A minibinder for a Bilophila wadsworthia oxidoreductase

The surface this binder covers is an exposed strand edge, flanked by a helix and by loops that mix polar and hydrophobic side chains. It belongs to a 2-oxoacid:acceptor oxidoreductase family protein from Bilophila wadsworthia. All structures and binding effects described here are computed, and none is measured.

The target sequence, possibly one domain of the protein, is: MKQYQIIIAGSGGQGIIVMGQMLARAALLEGRNAAQTQSYGIAQRGGFCAAEVITDEDEILFQQVERPDTVVVLGREAAERFACTPAPVIYDSDIIPFAGGGWIGLPLSTLATRAGNARASNAAGTGALVALTGMVRLESFLQALDGFKGAVREANIKAAQAGYAALMDLFHEGAPHGH

The starting binder, 64 residues long, is: MKSYTIVIKIFPKGDDVEIRGYLYDDDDDDPDVPLKAIMYWVPLKQASKSIENIISAFLLVIAQ

Predicted starting complex, target first:
Amino acid sequence: MKQYQIIIAGSGGQGIIVMGQMLARAALLEGRNAAQTQSYGIAQRGGFCAAEVITDEDEILFQQVERPDTVVVLGREAAERFACTPAPVIYDSDIIPFAGGGWIGLPLSTLATRAGNARASNAAGTGALVALTGMVRLESFLQALDGFKGAVREANIKAAQAGYAALMDLFHEGAPHGH
Amino acid sequence: MKSYTIVIKIFPKGDDVEIRGYLYDDDDDDPDVPLKAIMYWVPLKQASKSIENIISAFLLVIAQ
Repeated sequence: MKQYQIIIAGSGGQGIIVMGQMLARAALLEGRNAAQTQSYGIAQRGGFCAAEVITDEDEILFQQVERPDTVVVLGREAAERFACTPAPVIYDSDIIPFAGGGWIGLPLSTLATRAGNARASNAAGTGALVALTGMVRLESFLQALDGFKGAVREANIKAAQAGYAALMDLFHEGAPHGH
Repeated sequence: MKSYTIVIKIFPKGDDVEIRGYLYDDDDDDPDVPLKAIMYWVPLKQASKSIENIISAFLLVIAQ
């Protein structure tokens, strides 16, 4: 049985919930079950927002994420909320000036801007999450993103590819032969 | 007079279903914003169990 639990966290307006849905749809394309849980309290008033996503080859009996495999952090409030997490964290180093050891900083806002839309940092961060966890194949995630339209679709796909590649490049810096 | 509204939407996708559950506090200042949302993407044969899980989770929120 292979279960993945992840959290994408940021602020309202950063497309957090929609990006979690794209991950869930990617898992469905691969024949797995998915669930997403979201709470709208303070986040709906312009603050913290998170999507909790679980994928499983079998039934998902408990839909709340308790032990995330990875957390993507897209803003300062999210960084504060997860400051003490034991989970691996991918964060936007363009927004968050520093983080403790063990966090993976990627220039997600820069990657999104280069992809054609500064608002696609959620897609870049999630692309990096896909590289780190392997919870879905990149192609399945890109296929889920194909449901967006026009320039937004293009930017999300490019941003996701860029985030994926950036994480993979980090893993190759210390290992001459891909491992 | 405290009340809550649960909305379940079901979207068939061939042999699979997308189930969207929303919990609303009827006294909330913003009636378009749910307290909680839970979504499942599962085979059709698992739909009833997934709906049970959503309702159980929402009842826990209501009970605090």

The binder's third strand pairs with the target's edge through backbone hydrogen bonds, from binder residues 37, 39 and 41 to target Gln38, Gln36 and Ala34. Every mutation is in the binder and is made on the template, the best design so far.

Does Glu18→Asp/Leu35→Arg/Tyr40→Phe/Pro43→Leu improve complementarity with the target? No, predicted binding worsens, and no reliable pose emerges. In the template, binder Tyr40 rests against target Ala35 and Ile60 and hydrogen-bonds to Gln63, while Leu35 makes a backbone bond to the target's own Tyr40. Glu18 and Pro43 make little contact. Phenylalanine lacks tyrosine's hydroxyl, a plausible cost, but any of these mutations could share the blame.

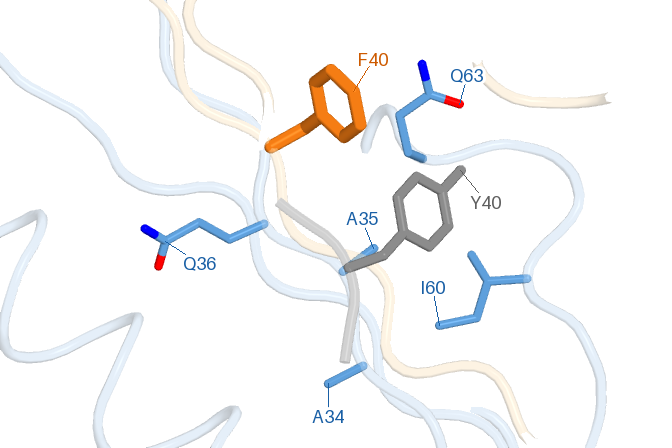
Tyr40→Phe laid onto the earlier pose near target Ala35, Ile60 and Gln63, with the old side chain gray, the new one orange and target residues blue. Throughout, dashed lines are the polar contacts of just the one model drawn; the text counts only contacts that most of the models share.

Does Arg20→Phe/Leu35→Phe/Ala57→Ser sacrifice binding strength? No, predicted strength is about the same, and the template stays. The binder does, however, adopt another pose. Phe20 lies on target Asp169 and Leu170, where Arg20 had no steady partner. Phe35 meets target Gly101 and Gly102 instead of Tyr40, and residue 57 moves from target Gln63 to graze Pro97, Phe98 and Ala99. The tie therefore says little about the original site.

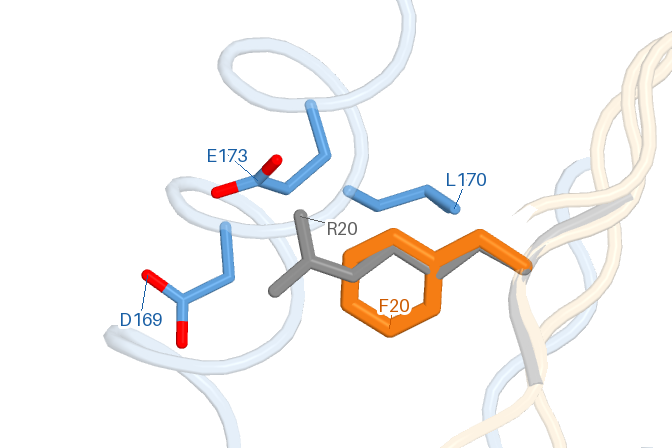
Arg20→Phe near target Asp169, Leu170 and Glu173, with the old binder laid onto the new pose.

What happens to affinity when Asp16→Asn is introduced? Predicted affinity rises sharply, and this design becomes the template. Both side chains, on the binder's second strand, lean on target Leu28, so the contacts alone do not explain the gain. A neutral amide may be easier than a charged carboxylate to shield from water beside a leucine.

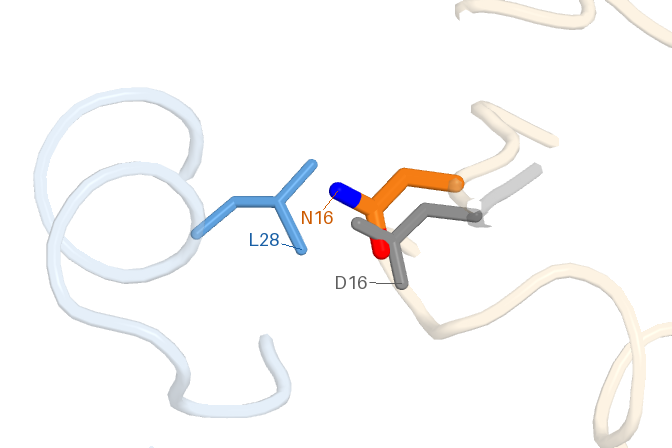
Asp16→Asn beside target Leu28.

Does Ile54→Ala improve the fit to the target? No, predicted binding is much worse. Either residue, in the binder's helix, only brushes target Gln63, but binder Tyr40 loses its packing and its hydrogen bond with target Ile60. The bulkier isoleucine probably supports the interface from behind, keeping Tyr40 in position.

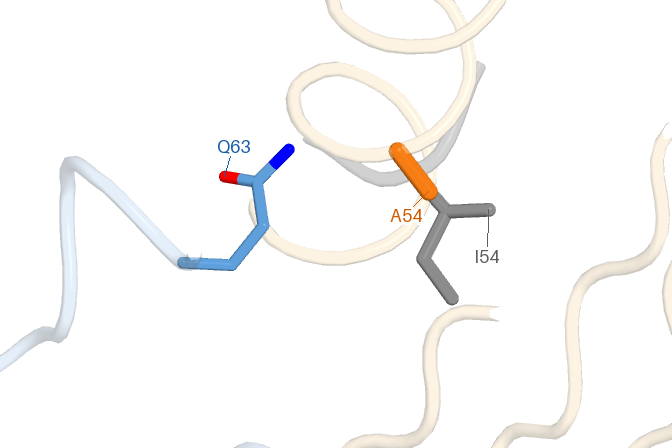
Ile54→Ala near target Gln63.

Does Gln46→Arg cost binding strength? Yes, the predicted loss is large. Gln46, in a binder loop, hydrogen-bonds to target Asn33. Arginine gives up that bond and merely skims Asn33 and the acidic Glu57, Asp58 and Glu59. The salt bridge from binder Asp30 to target Arg45 also disappears. Nearby opposite charges seem a poor substitute for a well-placed hydrogen bond.

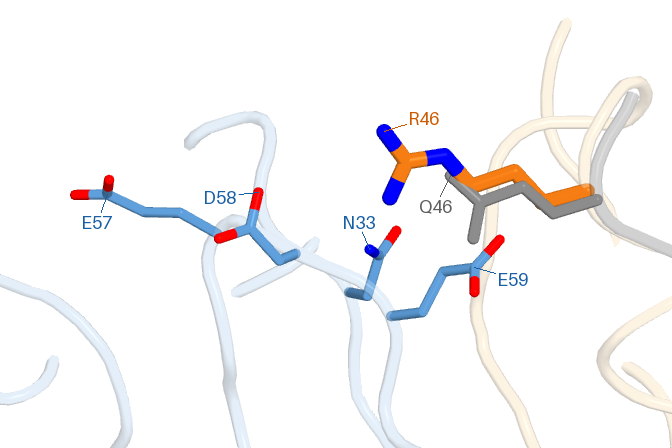
Gln46→Arg near target Asn33, Glu57, Asp58 and Glu59.

What happens to affinity with Ile38→Ser? Predicted affinity falls steeply, and the binder has no dependable placement. Ile38 sits in the pairing strand and packs against target Gln63. Serine is small, polar and less inclined to form strands, so it may both remove that packing and loosen the strand.

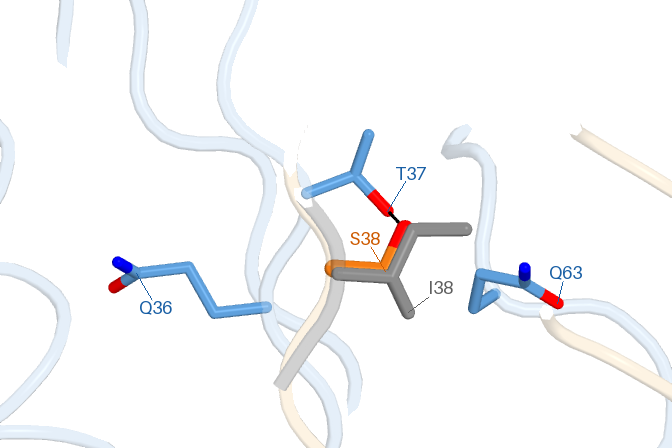
Ile38→Ser near target Gln36, Thr37 and Gln63.

Does Ala37→Tyr/Lys49→Arg/Ala57→Pro improve complementarity? No, predicted binding worsens and the pose changes. Binder Ala37 had a backbone bond to target Gln38, while Lys49 lightly touched target Glu59 and Leu61, and Ala57 grazed Gln63. None of the replacements keeps a steady contact. A large ring might crowd the strand pairing, and proline might disrupt the helix, but these effects cannot be separated.

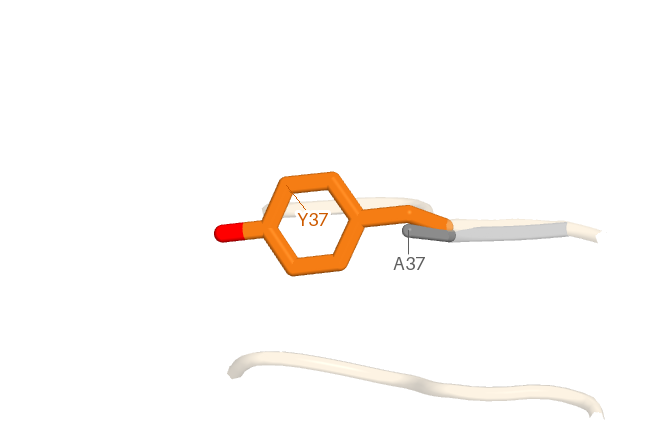
Ala37→Tyr with the old binder laid onto the new pose, where no target residue is close enough to draw.

Does Asn16→Arg/Lys36→Leu/Asn53→His sacrifice binding strength? Yes, predicted strength drops greatly, with no trustworthy pose. In the template, Asn16 contacts target Leu28, Lys36 skims target Thr37 and Gln64, and the helix residue Asn53 hydrogen-bonds to target Ile60 and Gln63. Returning a charge to position 16 may hurt, although the other mutations could matter as much.

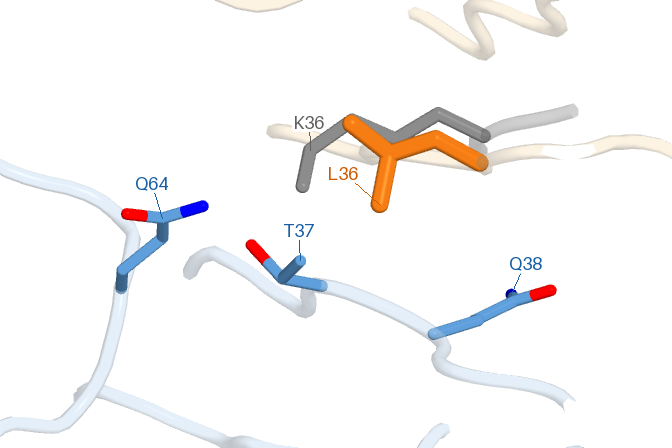
Lys36→Leu near target Thr37, Gln38 and Gln64.

What happens to affinity when Asn16→Asp/Val33→Ile/Asn53→Arg/Val61→Glu is introduced? Predicted affinity falls. Ile33 gains contact with target Tyr40, and Arg53 trades asparagine's hydrogen bonds for a salt bridge to target Glu59 and packing on Leu61. Binder position 61 has no steady partner either way, and binder Asp30 loses its bridge to target Arg45. Asp16 still touches target Leu28, but it reverses an earlier gain and is a likely contributor.

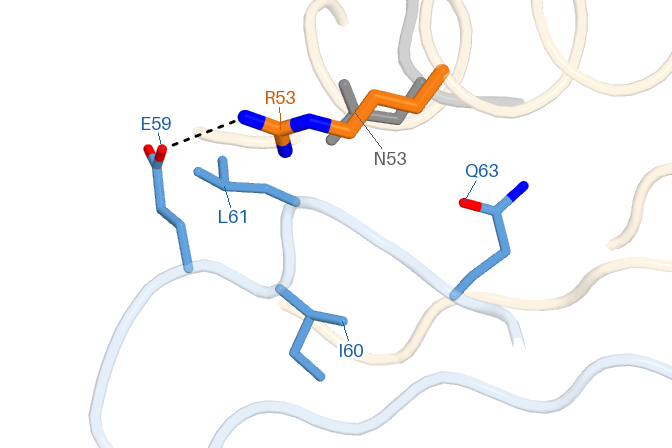
Asn53→Arg near target Glu59, Ile60, Leu61 and Gln63.

Does Met39→Glu improve complementarity at the interface? Yes, predicted binding improves, and the mutation is carried forward. Methionine, in the middle of the pairing strand, packs on target Gln21. Glutamate keeps the backbone bond to target Gln36 and adds hydrogen bonds to Gln21, Gln36 and Gln38. Glutamine amides are good donors for a carboxylate, which probably explains the gain. Elsewhere, binder Lys49 settles against target Glu59, while the bridge from binder Asp30 to target Arg45 is lost.

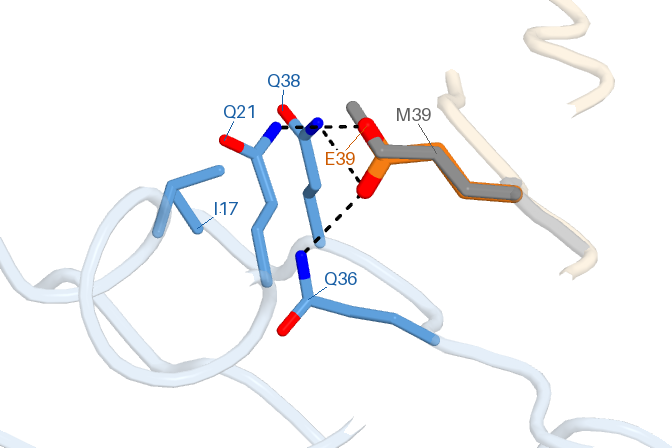
Met39→Glu among target Ile17, Gln21, Gln36 and Gln38.

Does Asn53→Arg by itself sacrifice binding strength? Yes, predicted strength declines. Arginine bridges to target Glu59 and stays against Leu61, but forfeits the hydrogen bonds to Ile60 and Gln63. Binder Tyr40 also stops packing on target Gln63, and binder Lys49 leaves Glu59. The two positive side chains may be competing for the same acid.

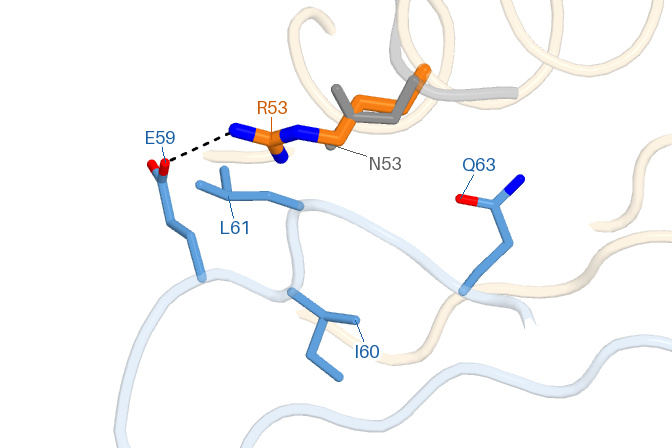
Asn53→Arg beside target Glu59, Ile60, Leu61 and Gln63.

What happens to affinity with Lys49→Ser? Predicted affinity holds roughly steady, and the template is unchanged. Serine replaces lysine's packing on target Glu59 with a hydrogen bond, and binder Asp30 regains its bridge to target Arg45. This helix position apparently does not need a long, positive side chain.

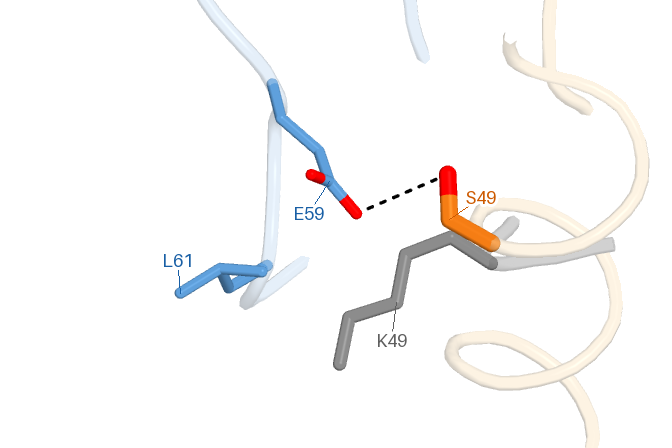
Lys49→Ser near target Glu59 and Leu61.

Does Arg20→His/Val33→Ile/Trp41→Phe improve the match to the target? Yes, predicted binding improves, and the whole set enters the template. Binder Arg20 lay close to the like charge of target Arg25, whereas the largely neutral histidine just brushes Gln21. Ile33 reaches target Gln44, where valine had no steady contact. Phe41 keeps the backbone bond to target Ala34 and packs on Gln21, Ala24, Arg25 and Ala34, giving up tryptophan's contacts with Leu28, Ala35 and Gln36. Relief of charge repulsion is a reasonable explanation, though no mutation can be credited individually.

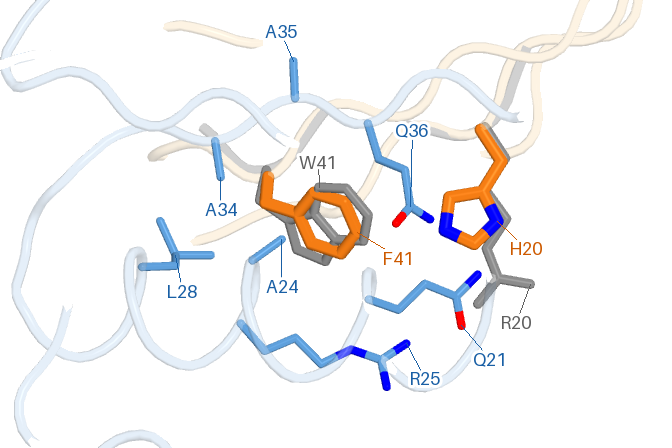
Trp41→Phe and Arg20→His near target Gln21, Ala24, Arg25, Leu28 and Ala34.

Does Lys13→Asn/Lys49→Ser/Asn53→Arg/Ser56→Asp sacrifice binding strength? No, predicted strength improves, and this design becomes the template. Arg53 gives up the bond to target Ile60 but bridges to Glu59, packs on Leu61 and keeps a backbone bond to Gln63. Ser49 only grazes target Glu59, and binder positions 13 and 56 have no steady contact before or after. Arginine was unfavorable with Lys49 present, so shortening that neighbor may free Glu59 for it. The accompanying mutations and the different template leave this uncertain.

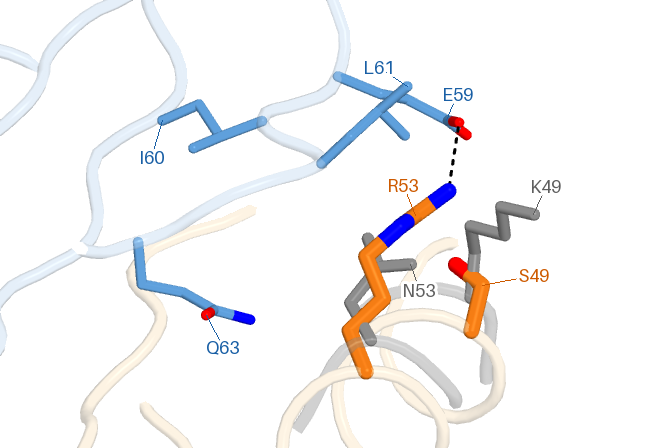
Asn53→Arg and Lys49→Ser near target Glu59, Ile60, Leu61 and Gln63.

What happens to affinity when Glu18→Arg/Ile38→Phe/Glu39→Pro is introduced? Predicted affinity falls sharply, and no convincing pose remains. Binder Glu18 forms a salt bridge with target Arg25, which arginine would repel. Phenylalanine adds bulk where Ile38 meets target Gln63. Proline has neither Glu39's carboxylate for the target glutamines nor a backbone NH for strand pairing. Each is a plausible cause.

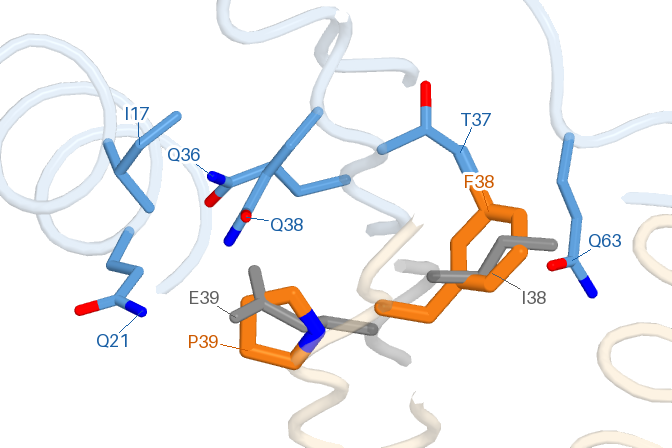
Glu39→Pro and Ile38→Phe near target Gln21, Gln36, Gln38 and Gln63.

Does Arg53→Lys improve complementarity? No, predicted binding is essentially unchanged, and arginine stays. Lysine preserves the salt bridge to target Glu59, the packing on Leu61 and the backbone bond to Gln63. In this setting, either long, positive side chain seems to serve.

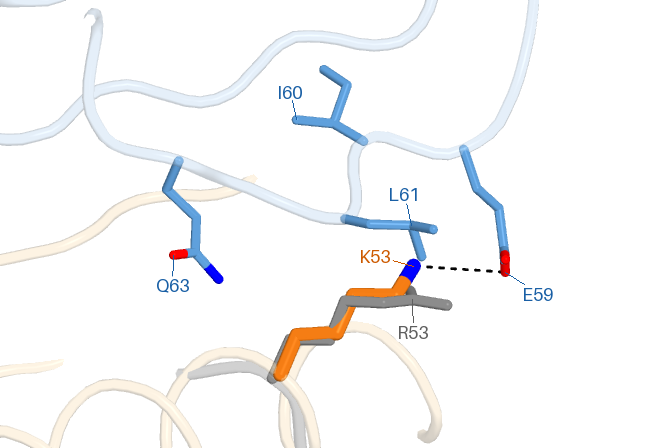
Arg53→Lys near target Glu59, Ile60, Leu61 and Gln63.

The best design overall carries Lys13→Asn/Asp16→Asn/Arg20→His/Val33→Ile/Met39→Glu/Trp41→Phe/Lys49→Ser/Asn53→Arg/Ser56→Asp. It is predicted to bind far better than the starting binder, with a confidently modelled interface.

Its sequence is: MKSYTIVIKIFPNGDNVEIHGYLYDDDDDDPDIPLKAIEYFVPLKQASSSIERIIDAFLLVIAQ

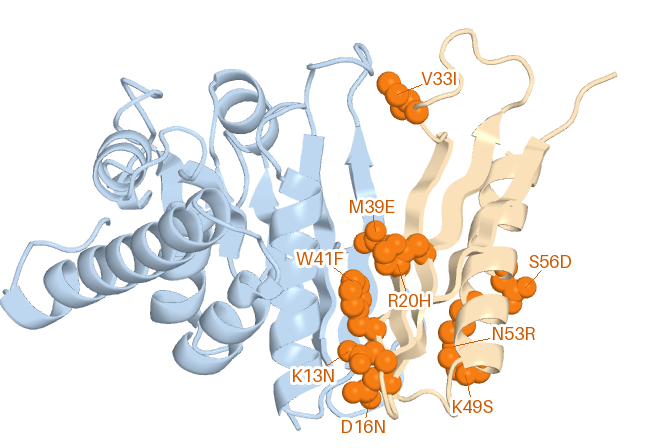
The whole final complex, with the target pale blue, the binder pale orange and the side chains that differ from the start as orange spheres.

The predictions favor a binder whose residues 37 to 41 pair with the target's strand edge. Along that strand, they favor keeping alanine at 37 and isoleucine at 38, with glutamate at 39 for target Gln21, Gln36 and Gln38. Tyrosine at 40 lies against target Ile60 and Gln63, apparently supported by binder Ile54, and an aromatic ring at 41 meets the target's helix.

Around the strand, the preferred design places neutral asparagine at 16 beside target Leu28, glutamate at 18 opposite Arg25, and aspartate at 30 and isoleucine at 33 by Arg45 and Gln44. It retains glutamine at 46. Arginine or lysine at 53 suits target Glu59 in the designs that also have serine at 49.

The clearest predicted penalties come from shrinking binder Ile38 or Ile54, putting arginine at 46, or having aspartate at 16. With less certainty, the predictions also discourage proline in the pairing strand, positive charge facing target Arg25, and Arg53 combined with Lys49.